# Editing a nanobody against an archaeal UPF0033 protein

The starting design is a 116-residue nanobody that sits against the helices and an adjoining loop of an archaeal UPF0033 domain-containing protein, using all three complementarity-determining regions (CDRs) and part of its framework. Every structure and every effect on binding described here is computed, not measured.

Target: MSDTYKLECFGLVCPMPVAKTKKELQKMNSGDILIVKGDFGEAAENIKRYVEKHGGEIVKHKVEGDNYYLKIKKL

Starting design: QVQLQESGGGLVQAGGSLRLSCAASGNPVSDYVMGWYRQAPGKEREFVAGINDDDTYYADSVKGRFTISRDNAKNTVYLQMNSLKPEDTAVYYCAAFSLDSVGGYWGQGTQVTVSS

This is the structural model for those sequences.
């Protein structure tokens, strides 16, 4: 029933990771999952703030060095 | 292709204000994710502020002091810089990115110097 989408943001400068996350969430339905990975840790915080204000929930947030993994549920 | 030209830089005292302009030609700024970036001597270029549609984004170091805005009729993006600090001294660049690409279109930069 719910779908899982993936977005990789390696090598992207801000604000492109959050801009791409916004675009993906616009395609998705309530209950769908978006997994976002990247290599610039500041982008992860920007994505988290955007998602929490715009109808999403951060289900999982892992950071290892500058690399990040976000699992986002569209509400 | 979009071409970008920054203006409005200069010398300003700490605590002062400047407004930078990024005039675009070739394509509308509304077709892009627009951003301001800066590079101080000997440092890497860092993100300052961005705008995508009506959503704005800021580096933590400038939140509450800098405001990005866009005027589609003038095809121009602005950076209002208030409460300037010496550490804001840098060359400021405007850039335009499409969501379909990794690279972007960059201006030539405008120098901002904040004296103590």

Numbering runs sequentially along each chain, without an antibody scheme. The binder's framework residues Y37 and F47 cover the target's V13–P15 loop, and Y37 hydrogen-bonds to the C14 backbone. In CDR1, V33 rests on target P15, M16 and A19. CDR2 and CDR3 add nonpolar contacts and salt bridges, the latter joining binder D53 and D55 to target K22, and binder D100 to target K23. Framework D60 pairs with target R49, which also lies near the binder's like-charged K63.

## Trial 1: D53→L and S98→V

Binder D53 in CDR2 forms a salt bridge with target K22, while S98 in CDR3 grazes target M16. The predicted change in binding for D53→L with S98→V is a large decrease, and the starting design is kept. The variant cannot be placed reliably, so the lost charge and the added branching cannot be weighed separately.

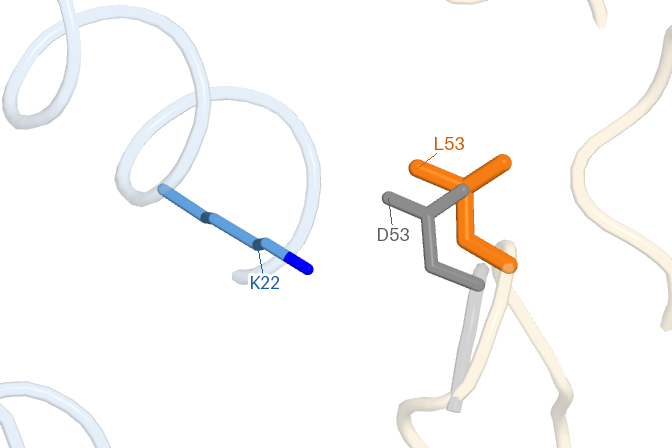
D53→L beside target K22, with the old side chain gray, the new one orange and target residues blue. Throughout, dashed lines are the polar contacts of just the one model drawn; the discussion ignores those that don't recur across predictions.

## Trial 2: G50→L

Binder G50 in CDR2 lies just within reach of target P15. With G50→L, the nanobody is predicted to bind far less tightly, and the edit is dropped. No dependable pose emerges, but a leucine probably needs more room than this site offers.

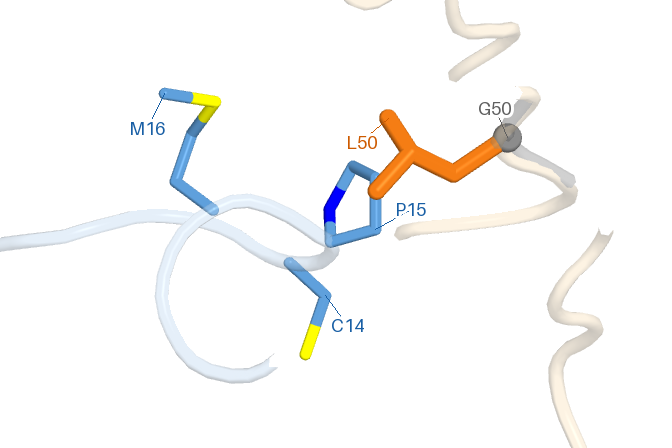
G50→L, overlaid on the earlier pose, near target C14, P15 and M16.

## Trial 3: Y57→L and F97→H

Binder Y57 in CDR2 lies against target P15 and V18, and F97 in CDR3 against target V13 and M16. The modelled complex with Y57→L and F97→H is tighter than that of the running best, and both edits carry forward. L57 keeps P15 and trades V18 for target N46, while H97 retains only M16. Smaller side chains may sit more comfortably here, although neither edit can be credited alone.

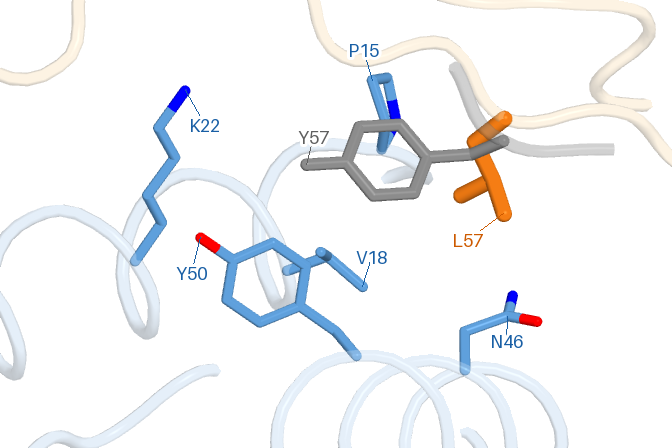
Y57→L among target P15, V18, K22, N46 and Y50.

## Trial 4: N52→L and G104→M

Binder N52 in CDR2 brushes target A19 and K22, whereas G104 in CDR3 makes no lasting contact. The variant with N52→L and G104→M is predicted to perform far worse than the running best and is discarded. Its placement is uncertain. Replacing the glycine could distort CDR3, but the leucine may equally be responsible.

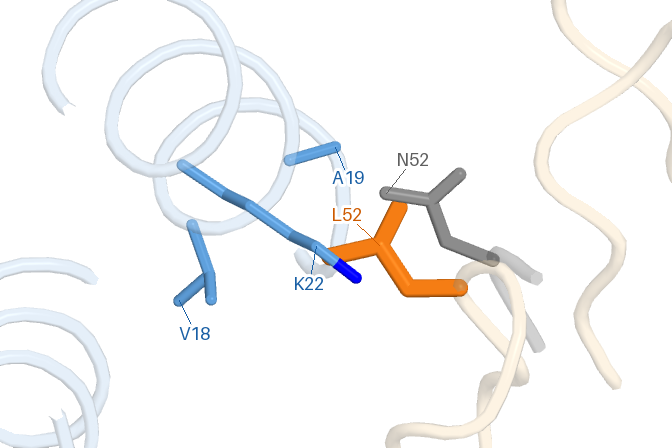
N52→L near target V18, A19 and K22.

## Trial 5: N52→Y and D53→G

Binder N52 has only its light contact with target A19 and K22, while its neighbour D53 pairs with that lysine. As a result of N52→Y and D53→G, predicted affinity increases, and both edits join the running best. Y52 spreads over target P15, V18, A19 and K22 and makes a backbone hydrogen bond with K22, which G53 scarcely reaches. The ring's broad coverage plausibly outweighs the lost salt bridge, and the glycine may help the loop accommodate it.

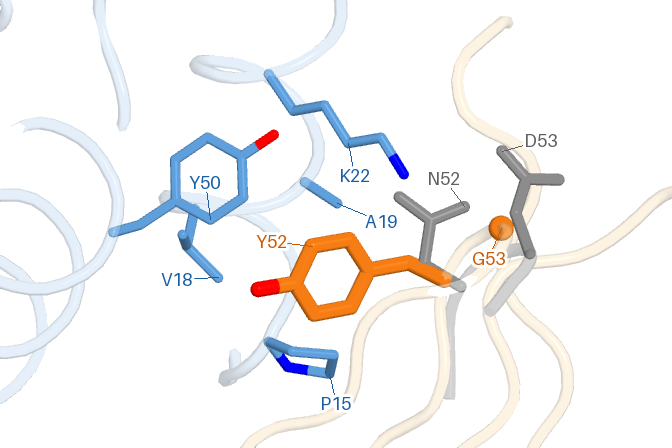
N52→Y and D53→G with target P15, V18, A19, K22 and Y50.

## Trial 6: Y52→P and L57→Y

Binder Y52 now covers the target patch between P15 and K22, and L57 meets target P15 and N46. The computed effect of Y52→P with L57→Y is a steep fall in binding, so neither is kept. No trustworthy pose results. Proline removes the aromatic surface and constrains the backbone, a likely cost, and the restored tyrosine may add to it.

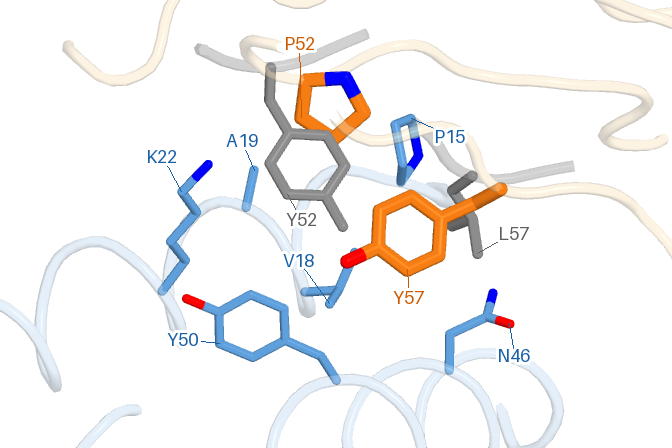
Y52→P and L57→Y with target P15, V18, A19, K22, N46 and Y50.

## Trial 7: D100→N

Binder D100 in CDR3 forms a salt bridge with target K23. With D100→N, the nanobody is expected to bind more tightly, and this variant becomes the running best. N100 hydrogen-bonds to the same lysine. A neutral amide is easier to strip of water than a carboxylate, which may explain why it serves better even opposite a positive charge.

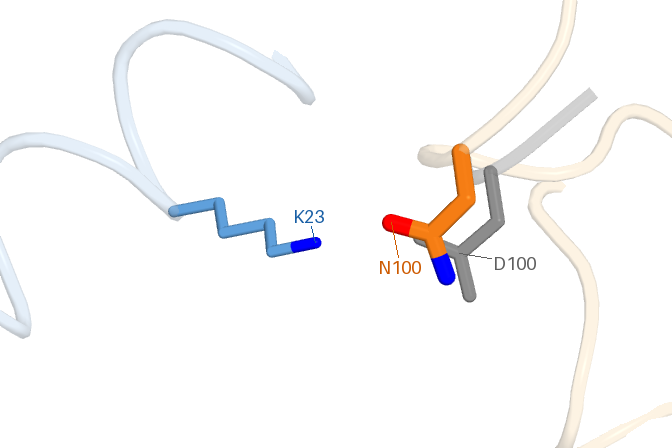
D100→N beside target K23.

## Trial 8: V33→W and H97→L

Binder V33 nestles against target P15, M16 and A19, and binder H97 also touches M16. The complex with V33→W and H97→L is predicted to be far weaker than that of the running best, and both edits are dropped. There is no reliable pose to inspect. Tryptophan is probably too bulky for the valine's place, though the leucine's share is unknown.

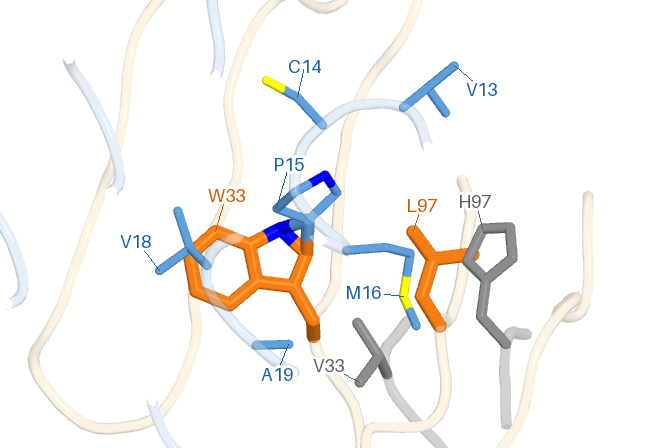
V33→W and H97→L with target V13, C14, P15, M16, V18 and A19.

## Trial 9: L57→A and S98→G

Binder L57 leans on target P15 and N46, while S98 skims target M16. The variant with L57→A and S98→G performs far worse in the prediction than the running best, which stands. Its binding position is unresolved. Alanine may leave a gap over P15, glycine may loosen CDR3, or both.

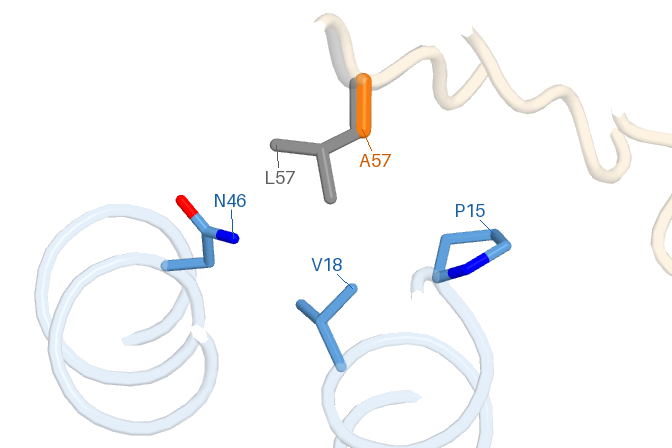
L57→A, overlaid on the earlier pose, near target P15, V18 and N46.

## Trial 10: H97→E

Binder H97 rests against target M16. As a result of H97→E, computed affinity drops sharply, so histidine stays. E97 still touches M16; elsewhere, binder L57 gains contact with target C14, and binder Y37 loses target V13. Since this site accommodates both phenylalanine and histidine, the likely problem is a negative charge against nonpolar surface.

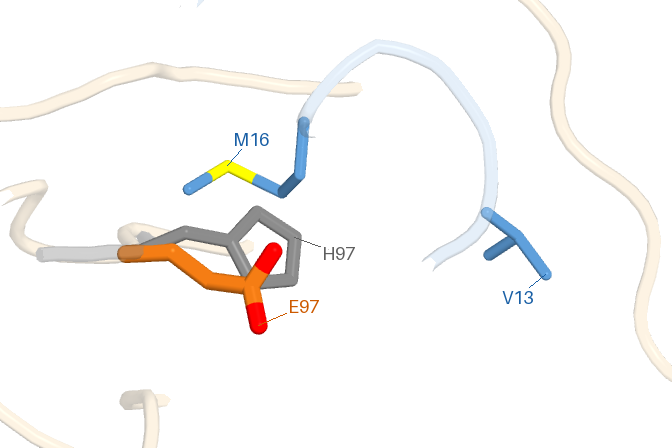
H97→E beside target V13 and M16.

## Trial 11: V33→I and Y52→D

Binder V33 contacts target P15, M16 and A19, and in the running best Y52 reaches target Y50 as well as P15, V18, A19 and K22. The predicted change for V33→I with Y52→D is a large loss of binding, and neither is retained. I33 preserves the valine's contacts. D52 keeps the backbone hydrogen bond and adds a salt bridge to K22, and binder D60 regains its original pairing with target R49. The ring's packing is gone, however, and the ion pairs apparently cannot replace it, although a cost from isoleucine remains possible.

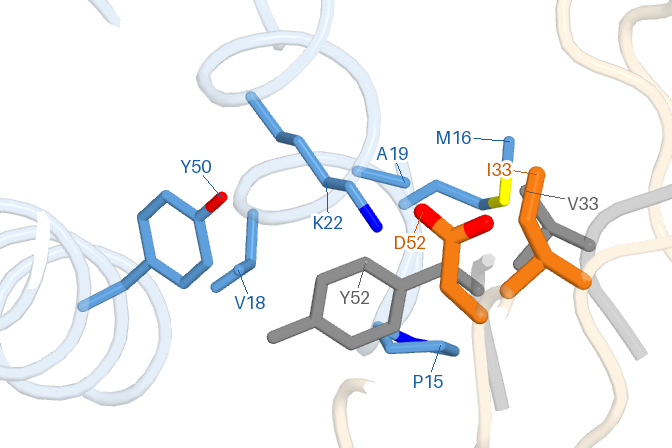
Y52→D and V33→I with target P15, M16, V18, A19, K22 and Y50.

## Trial 12: Y52→R and S98→G

Binder Y52 spans the target patch that includes K22, while S98 has only glancing contact with target M16. With Y52→R and S98→G, the nanobody is modelled as binding much less tightly, and both are discarded. No clear pose is found. Arginine would bring positive charge close to K22, but S98→G also accompanies the loss in trial 9, so either could be the cause.

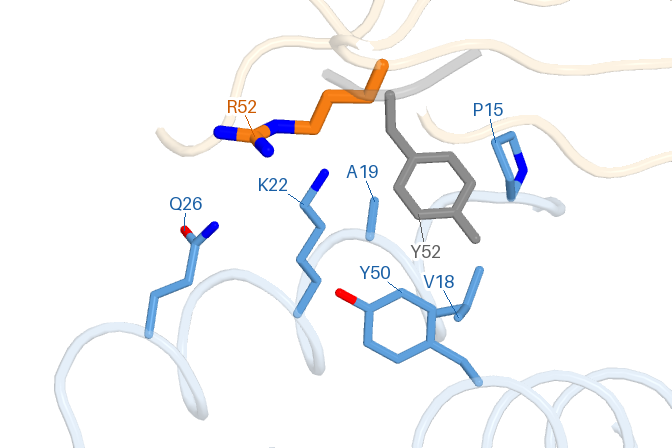
Y52→R, overlaid on the earlier pose, near target P15, V18, A19, K22, Q26 and Y50.

## Trial 13: G50→S

Binder G50 still lies at the edge of target P15. The predicted complex with G50→S is far weaker than that of the running best, so glycine stays. The variant has no dependable placement. Small, polar serine and bulky, nonpolar leucine both fare badly, suggesting that the site needs either glycine's lack of a side chain or its backbone freedom.

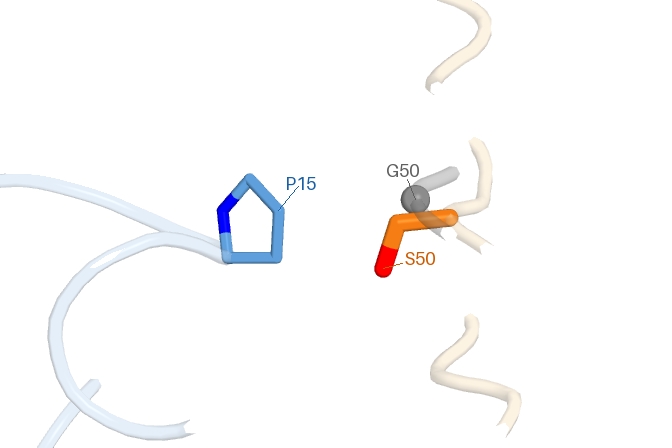
G50→S beside target P15.

## Trial 14: G50→A and N100→D

Binder G50 grazes target P15, and N100 hydrogen-bonds to target K23. The variant with G50→A and N100→D is expected to perform far worse than the running best and is set aside. A50 presses on P15, and D100 restores the salt bridge, but binder V33, Y37 and Y52 lose contact with target A19, V13 and P15, respectively. Undoing trial 7 probably explains part of the decline, and the added methyl group may also wedge the surfaces apart.

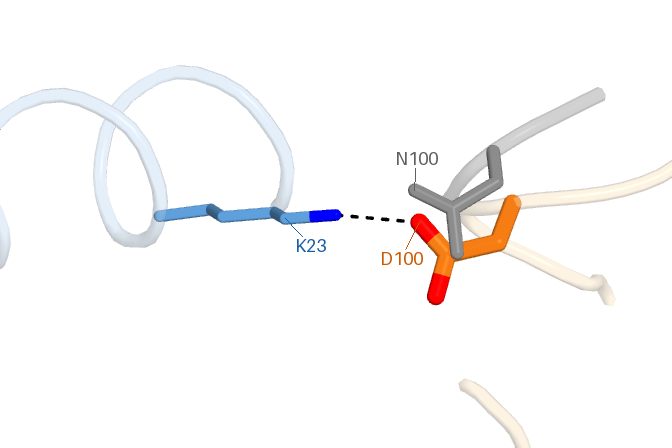
N100→D beside target K23.

## Trial 15: G53→D and H97→F

Binder G53 hardly meets target K22, and H97 lies on target M16. With the reversions G53→D and H97→F, predicted affinity decreases, and the running best is unchanged. D53 packs against K22 and pairs with its charge, and F97 recovers target V13, yet binder Y52 loses its backbone hydrogen bond with K22. Glycine may therefore help position Y52, though the two edits are not separated.

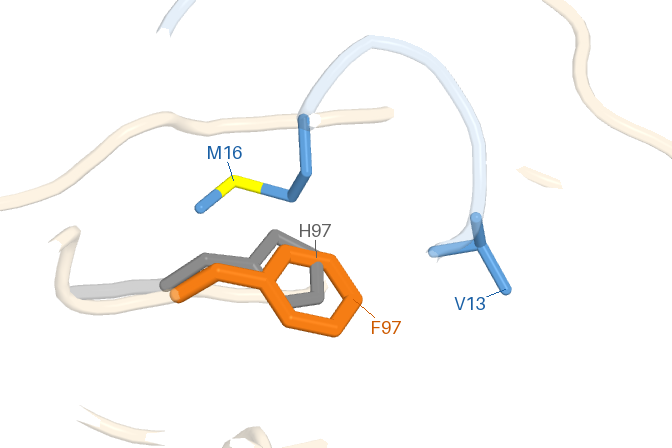
H97→F beside target V13 and M16.

## Trial 16: D55→E and L99→Q

Binder D55 in CDR2 lies along target K22 in a salt bridge, while L99 in CDR3 covers target A19, K20 and K23. The computed effect of D55→E with L99→Q is weaker binding, so neither carries forward. E55 touches target K22 and Y50 and hydrogen-bonds to H54, but forms no salt bridge. Q99 keeps the K23 contact and a backbone hydrogen bond with K20, while giving up the packing on A19 and K20. Either loss could account for the result.

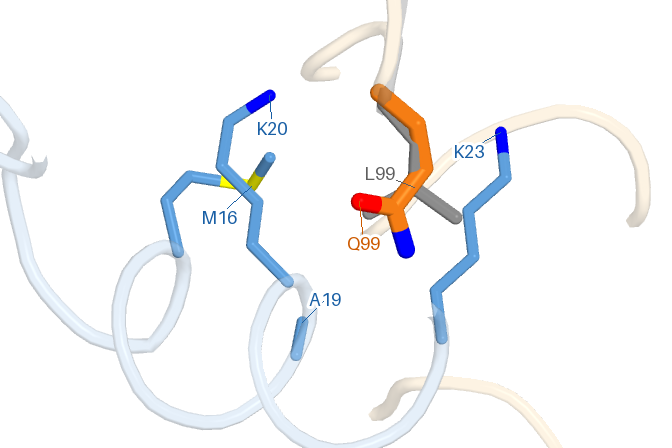
L99→Q among target M16, A19, K20 and K23.

## The final design

The overall best is the trial 7 design, carrying N52→Y, D53→G, Y57→L, F97→H and D100→N. It is predicted to bind far better than the starting design, and its interface is modelled with confidence.

Final design: QVQLQESGGGLVQAGGSLRLSCAASGNPVSDYVMGWYRQAPGKEREFVAGIYGDDTLYADSVKGRFTISRDNAKNTVYLQMNSLKPEDTAVYYCAAHSLNSVGGYWGQGTQVTVSS

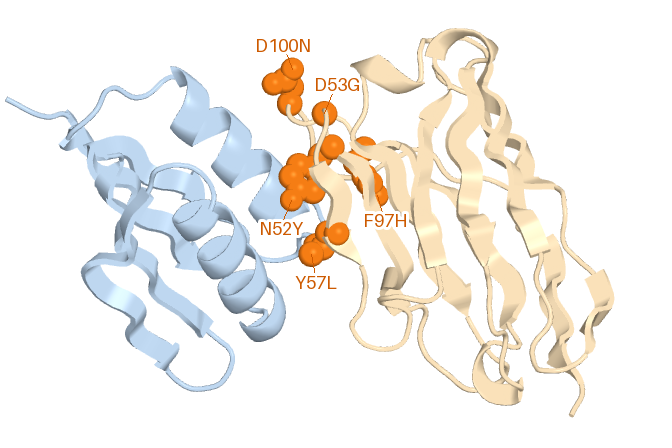
The final complex, with the target pale blue, the binder pale orange and side chains that differ from the start as orange spheres.

## What this target wants from a binder

The predictions favor close coverage of the target's largely nonpolar surface from V13 to A19. On the binder, aromatic Y37 and F47 hold the loop, compact V33 meets P15, M16 and A19, and a broad ring at position 52 extends to K22 and Y50. The favored combination also has leucines at binder positions 57 and 99, histidine at 97 and glycine at 53, although these preferences rest mostly on paired edits.

The target's lysines call for different partners: the best design offers K22 a short acid, D55, and K23 a neutral amide, N100. Extra salt bridges do not reliably improve predicted binding.

The clearest things to avoid in the binder are a side chain at position 50 and an acid at 97. With less certainty, the predictions also disfavor losing the ring at 52, adding much bulk at 33, trimming 57 to alanine and replacing S98.